User: The target is an immunity protein 63 domain-containing protein from Mycobacteriaceae, and the binder is a nanobody, numbered sequentially along its chain rather than by an antibody scheme.
Target sequence: MGPVLSQHGFAPDGATGDIEFGDLPAWSVFYRREDCKLQVCWSAREGGIDFLLASVDAPNEFGLLNKSKKWQFLLLLSDFDDGLSTPALDAAADVWWQWRRALFEAHFPAAHAALLAHE
Starting nanobody, the first template: QVQLVESGGGLVQAGGSLRLSCAASGSDFTLDKMGWYRQAPGKQREVVATSTALDFINYADSVKGRFTISRDNDKNTVDLQMNNLKPEDTADYYCRATRLTRGSILYRYWGQGTQVTVSS

Modelled complex:
Amino acid sequence: MGPVLSQHGFAPDGATGDIEFGDLPAWSVFYRREDCKLQVCWSAREGGIDFLLASVDAPNEFGLLNKSKKWQFLLLLSDFDDGLSTPALDAAADVWWQWRRALFEAHFPAAHAALLAHE
Amino acid sequence: QVQLVESGGGLVQAGGSLRLSCAASGSDFTLDKMGWYRQAPGKQREVVATSTALDFINYADSVKGRFTISRDNDKNTVDLQMNNLKPEDTADYYCRATRLTRGSILYRYWGQGTQVTVSS
């Protein structure tokens, strides 16, 4: 994901490290550009990896807790049918990462515009 | 099984108002996004207004200032207050909901629609 995010102007902006969510491991990795912030988050409790966006004034916090309520899921900011097929559950890790890259590329322009238009 | 049921459609004179309501049943979880879409005969379905469970609200440009979306997260309901209605607002109005599960997996739900007719 790093090269894709760098191509969109994101630079690393920290991480939560290993934390707990529902007595199970979790983490977020944060990125920043001049007009917004991004996090990639995961929890063992819920499974899977999600992308979230926020305004630059949002605190860097674990996105599934989102205490400030400033973090928005990428796919809720962008609401169109992208035509992508979710990988099979037993697919290799690189297949899942290819799908996540395609998902981000498909949805980021619309999600970014929606975030910036929100007042 | 999530089901969305719309109500509140009908016939109204131009300049009038209507309030649409949508209730979700069969869900014991808060739906992440709810909203209203409309489709006039022979036209593509278009977004009217959407609201996330965190009150991130978007409107189509054609309805800004005239329509107001509101939702109740505990009841999984979404309402659309439509003021200053125009004949071009005539359409079938559909409730839509989205559940986003972790791992970026979306579930999308549609209601059966409610007809709004605005006479001149």
Every effect on binding discussed here comes from a structure prediction model, as do the structures themselves; none was measured in a laboratory. The first mutant is D55L/L106K. What do those two residues do beforehand?

Expert: D55, in CDR2, only grazes the target's H118. L106, in CDR3, rests against the target's L75, a helix residue. The double substitution is predicted to leave the stability of the complex about unchanged, so the template stays as it is. L55 finds no steady partner. K106 keeps touching L75, and its side chain hydrogen-bonds to the backbone of the target's L75 and S78, while the binder's R108 gains a salt bridge with the target's D81. Probably the new polar contacts only make up for the lost hydrophobic side chain.

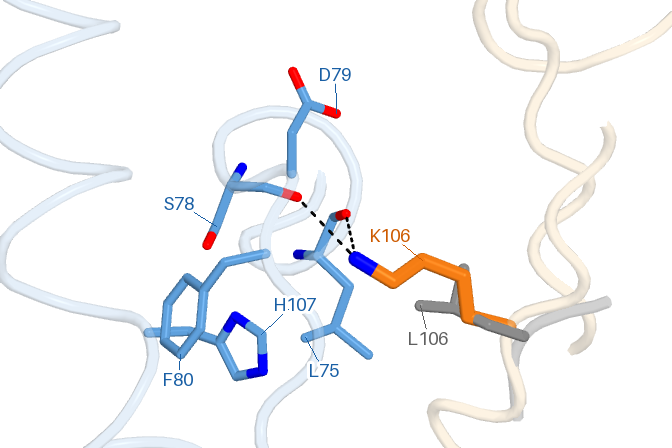
Close-up of L106K near the target's L75, S78 and D79, with the old side chain in gray, the new one orange and the target's residues blue. Dashes in these pictures mark polar contacts in a single prediction; the discussion ignores those that don't recur across predictions.

User: Next, T98I/R99Y, two neighbours in CDR3. Do they touch anything?

Expert: T98 has marginal contact with the target's L76 and D79, and R99 has no steady contact at all. This mutant, too, is predicted to be neutral for the complex, and the template is kept. I98 makes the same faint contacts as the threonine, and Y99 is as detached as the arginine was. With so little touching the target before or after, a flat result is what one would expect.

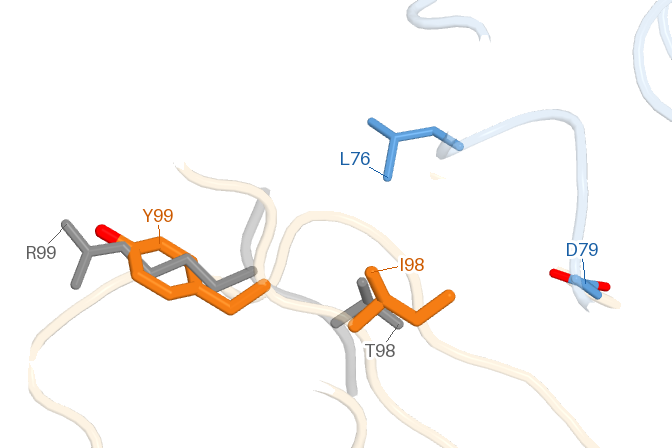
Close-up of T98I/R99Y beside the target's L76 and D79.

User: Now L54Y, in CDR2. What does the leucine contribute?

Expert: Very little: L54 brushes past the target's N66, W71 and Q72. The substitution is predicted to stabilize the complex, and L54Y is carried into the template. Y54 lies against the target's F73 and L76, and its backbone hydrogen-bonds to the target's Q72. F56 gives up its contact with the target's A114. The likely benefit is that a large aromatic ring covers greasy surface that leucine left mostly untouched.

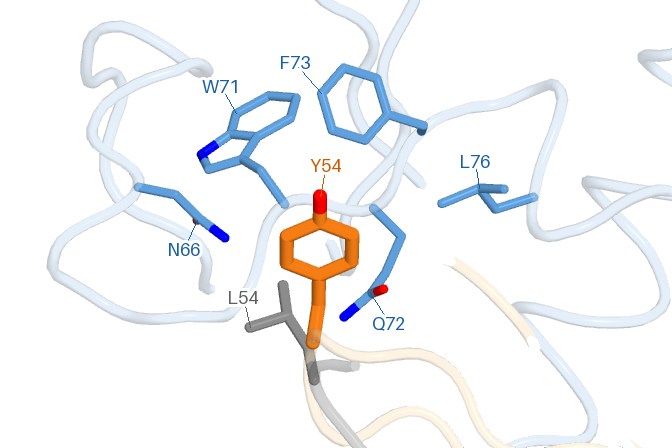
Close-up of L54Y near the target's Q72, F73 and L76.

User: On that updated template, L100F puts a phenylalanine in CDR3. What is leucine touching there?

Expert: L100 sits against the target's F73, L75 and L76, a hydrophobic patch. Here the substitution is predicted to destabilize the complex, so L100 stays. F100 keeps all three contacts and adds the target's D50. Around it, though, R102 loses its salt bridge with D50 and I105 its contact with the target's W99, although R96 gains a salt bridge with D81. Perhaps the bulkier ring crowds D50 at the expense of R102.

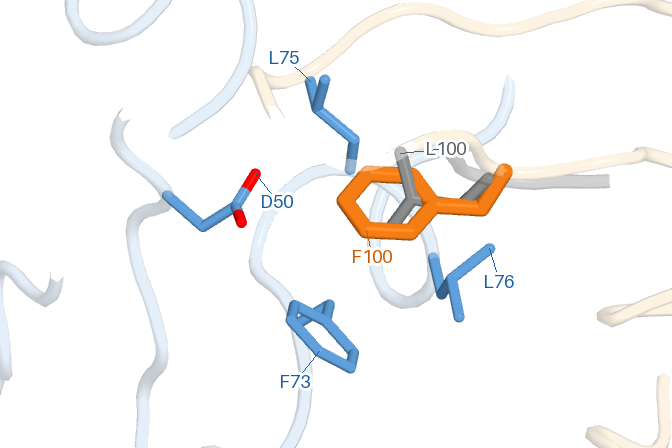
Close-up of L100F near the target's D50, F73, L75 and L76.

User: What about F56N/G103Y, one change in CDR2 and one in CDR3?

Expert: F56 touches the target's Q72, L77, L115 and H118. G103 has no side chain to offer, but its backbone hydrogen-bonds to the target's D50. Together the substitutions are predicted to destabilize the complex, and neither is carried forward. The binder shifts its pose. N56 keeps Q72 and hydrogen-bonds to the backbone of the target's K69, N58 picks up H118, and Y103 reaches the target's L89. In exchange, the hydrogen bond from Y54's backbone to Q72 and the salt bridge between R102 and D50 both disappear. Those losses may outweigh the gains, but the pair doesn't show which substitution is responsible.

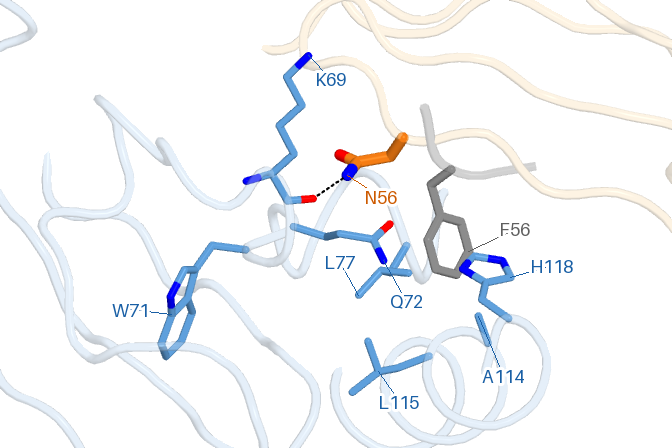
Close-up of F56N near the target's K69, Q72, L77, L115 and H118.

User: R102K keeps the positive charge in CDR3. What is at stake?

Expert: R102 forms a salt bridge with the target's D50 and lies against E46, L64 and F73. Even this conservative mutant is predicted to destabilize the complex, and the arginine remains. K102 still touches E46 and L64 but loses F73 and the salt bridge, and K33 no longer rests on L76. Positive charge alone seems not to be enough here; the arginine's larger, flatter head group probably suits the site better.

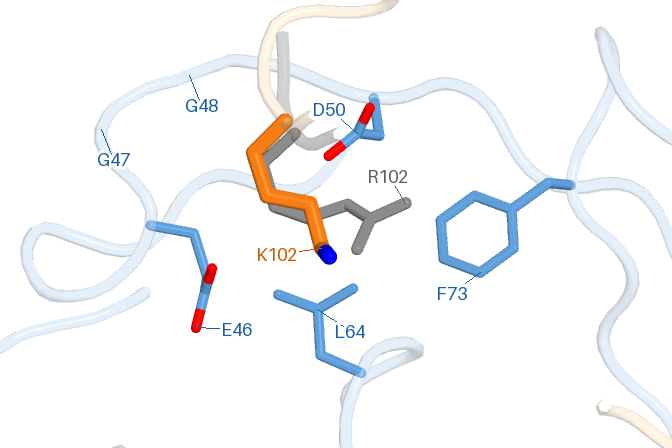
Close-up of R102K near the target's E46, D50, L64 and F73.

User: Then a triple mutant, L100F/G103Y/S104R. Two of these have come up before. What does S104 do?

Expert: S104 hydrogen-bonds to D50 and to the backbone of I49, both on a strand of the target, and it also touches W99. L100 and G103 behave as described earlier. The combination is predicted to stabilize the complex by a large margin, and all three substitutions enter the template. F100 holds the same three hydrophobic residues. Y103 now lies against the target's G47, L89 and W96, and its backbone hydrogen-bonds to E46 and R100. R104 forms salt bridges with E46 and D50. Two older salt bridges are lost, R96 with D79 and R102 with D50. A likely reason is that R104 takes over the pairing with D50 and adds E46, but the three changes can't be credited separately.

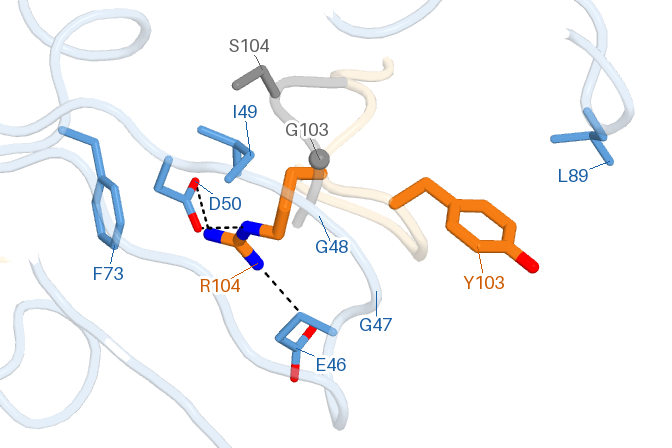
Close-up of G103Y/S104R near the target's E46, G47, D50 and L89.

User: With that template, F56N returns, now paired with R99Y. What are the starting contacts?

Expert: F56 again touches Q72, L77, L115 and H118, and R99 has no steady contact. The mutant is predicted to stabilize the complex, and both substitutions are kept. N56 touches only Q72, and Y99 touches nothing steadily. The binder's N58, however, gains a hydrogen bond and close contact with H118, and R96 hydrogen-bonds to the backbone of D79. It may be that the smaller, polar N56 leaves H118 free for N58. Y99's lack of contact makes F56N the likelier source of the gain, though the pair was not separated.

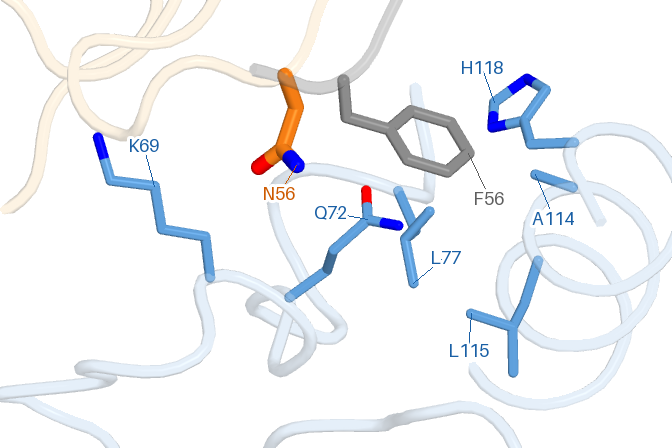
Close-up of F56N near the target's Q72, L77, L115 and H118.

User: Would I105F, at a hydrophobic spot in CDR3, change much?

Expert: I105 sits against the target's T86 and W96. Its replacement is predicted to have no real effect on stability, so isoleucine stays. F105 touches T86 and W96 and adds L89 and W99. Meanwhile the backbone hydrogen bonds from Y103 and R104 to the target's R100 are lost, as is R104's contact with I49. The wider aromatic contact appears to be cancelled by what its neighbours give up.

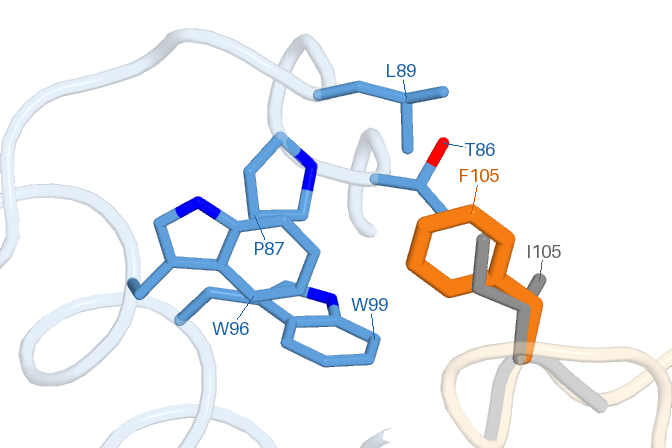
Close-up of I105F near the target's T86, L89, W96 and W99.

User: Consider F100Y/Y103F/R104E, which moves a hydroxyl and reverses a charge.

Expert: In the template, F100 covers F73, L75 and L76, Y103 lies against G47, L89 and W96, and R104 pairs with the target's E46 and D50. The triple mutant is predicted to destabilize the complex severely, and the template is unchanged. The model settles on no reliable binding arrangement, so there are no new contacts to interpret. The charge reversal is the obvious suspect, since E104 would face two acidic residues, but the other two changes can't be cleared.

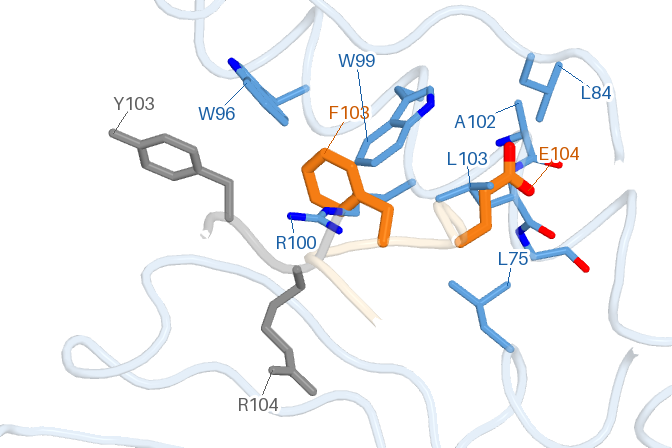
Close-up of Y103F/R104E, laid onto the earlier design's pose, near the target's W96, W99 and R100.

User: And R96W/R104N, which removes two arginines from CDR3?

Expert: R96 hydrogen-bonds to the backbone of the target's D79 and forms a salt bridge with D81. R104 has its salt bridges with E46 and D50. Losing both arginines is predicted to destabilize the complex strongly, and neither change is adopted. Again no dependable pose emerges. Neither tryptophan nor asparagine carries a charge to pair with those acids, which probably matters, but the contribution of each position remains unknown.

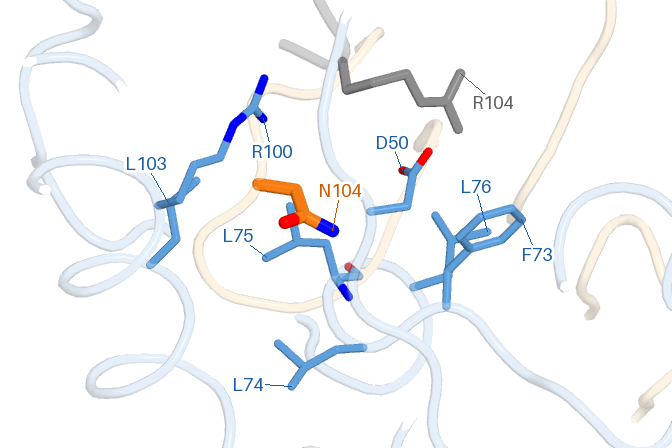
Close-up of R104N, laid onto the earlier design's pose, near the target's D50, F73 and R100.

User: L106E is a single change at a position seen earlier. What does L106 touch now?

Expert: Still the target's L75. This one substitution is predicted to destabilize the complex drastically, and L106 is retained. The model gives no trustworthy placement for the mutant. K106 was tolerated in an earlier template, so polarity alone is a poor explanation. Negative charge is a better candidate, given the acidic D79 and D81 in this region of the target.

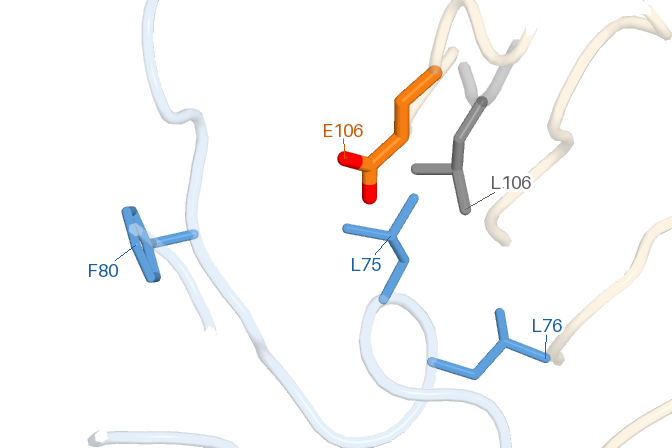
Close-up of L106E near the target's L75, L76 and F80.

User: F100W enlarges the aromatic ring in CDR3. Does F100 have the same partners as before?

Expert: Yes, F73, L75 and L76. The tryptophan is predicted to destabilize the complex, so F100 holds its place. W100 touches the same three residues. Elsewhere, R108 loses its contact with D79 and its hydrogen bond to the backbone of S78, and Y54 loses L76 while gaining contacts with L64 and N66. The extra bulk may disturb these neighbours without covering anything new.

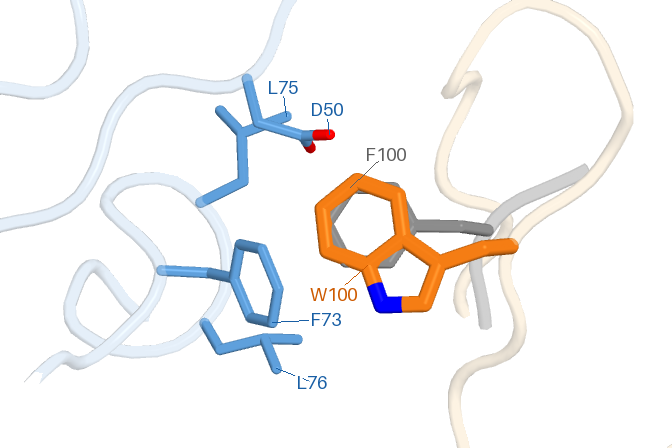
Close-up of F100W near the target's D50, F73, L75 and L76.

User: What happens with R104E/R108L?

Expert: R104 pairs with E46 and D50, and the side chain of R108 hydrogen-bonds to the backbone of L75 and S78 while touching D79. The mutant is predicted to destabilize the complex very heavily, leaving the template as it was. Once more the model finds no convincing pose. Glutamate next to two acids should repel, and leucine can't replace R108's hydrogen bonds. Either could contribute.

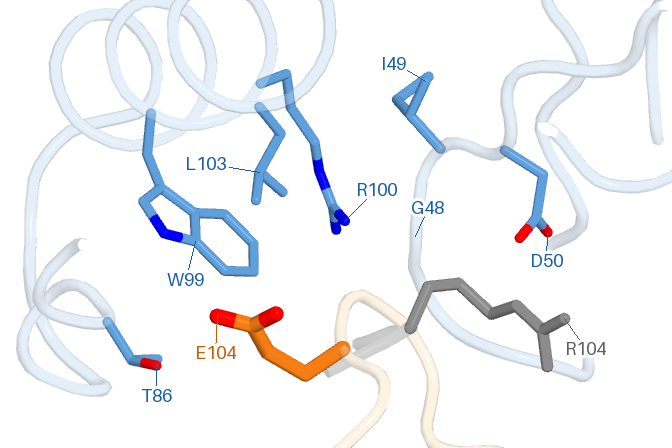
Close-up of R104E, laid onto the earlier design's pose, near the target's I49, D50 and R100.

User: T98V/F100M/R108N makes three CDR3 side chains smaller or less bulky. What did they hold?

Expert: T98 now rests on L76, F100 covers F73, L75 and L76, and R108 has the contacts just described. Together the changes are predicted to destabilize the complex by a wide margin, and none is kept. M100 retains its three partners, but V98 merely grazes L76 and D79, and N108 has no steady contact. The pose shifts, and R96 loses both its hydrogen bond to D79 and its salt bridge with D81. The shorter, uncharged N108 probably can't do R108's work, though its share of the loss is not isolated.

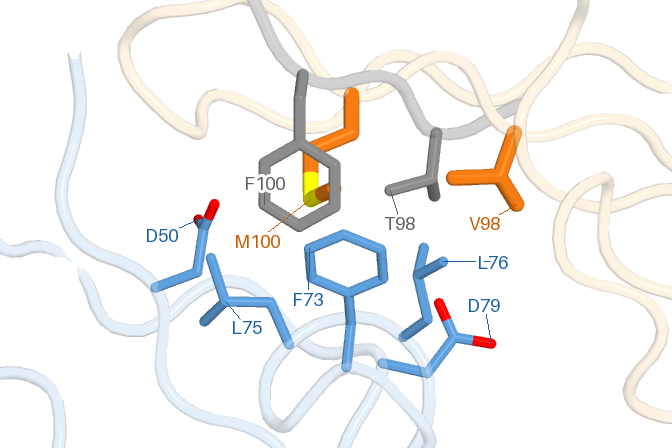
Close-up of T98V/F100M near the target's F73, L75, L76 and D79.

User: N56F/F100L/Y103G puts starting residues back at three positions. What would be given up?

Expert: N56's contact with Q72, F100's hold on F73, L75 and L76, and Y103's contacts with G47, L89 and W96. The reversal is predicted to destabilize the complex greatly, and the template stands. F56 recovers L77, L115 and H118, but L100 loses L76 and G103 barely meets W96 and W99. N58 loses its hydrogen bond to H118, R96 its salt bridge with D81, and R104 its contact with E46. Glycine can't replace the tyrosine's ring, a plausible part of the loss, though three changes are mixed here.

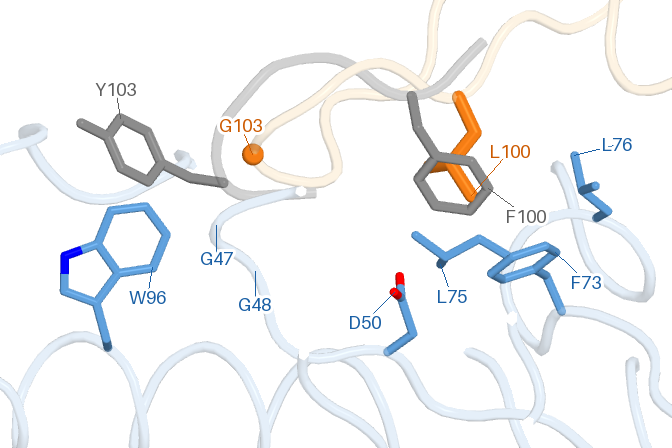
Close-up of F100L/Y103G near the target's G47, F73, L76 and W96.

User: Which design stands best, then, and what does this target want from a binder?

Expert: The best is the template carrying L54Y, F56N, R99Y, L100F, G103Y and S104R, predicted to form a far more stable complex than the starting nanobody.
Best design: QVQLVESGGGLVQAGGSLRLSCAASGSDFTLDKMGWYRQAPGKQREVVATSTAYDNINYADSVKGRFTISRDNDKNTVDLQMNNLKPEDTADYYCRATYFTRYRILYRYWGQGTQVTVSS

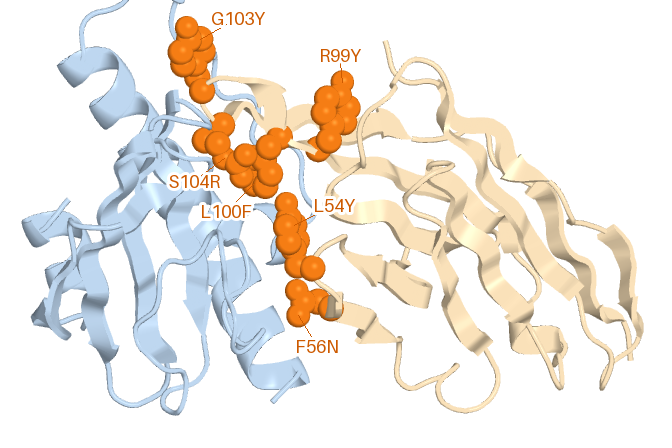
The whole final complex, with the target pale blue, the binder pale orange and the side chains that differ from the start shown as orange spheres.

The predictions favor hydrophobic cover for the target's F73, L75 and L76. Y54 helps on its own evidence. F100 works in the final setting, where tryptophan is worse, yet it was unfavorable alone in an earlier template, so its value depends on its neighbours. At 106, leucine is suitable and lysine was tolerated alongside another change, but glutamate is to be avoided.

They also favor positive charge facing the target's acids. R104 pairs with E46 and D50, and both mutants with glutamate there, like the one with asparagine, fail badly, always alongside other changes. R96 and R108, near D79 and D81, look worth keeping with the same caution. R102 mattered when it paired with D50 in the earlier template, but was not retested after R104 arrived.

Y103 offers an aromatic side chain to G47, L89 and W96, and seems to need the right partners around it. At 56, a small polar asparagine appears better than phenylalanine in the later template, perhaps because N58 can then reach H118. Position 105 accepts isoleucine or phenylalanine about equally, and 99 makes no steady contact, so neither is an obvious place to seek gains. Above all, avoid placing acidic side chains against this acidic surface.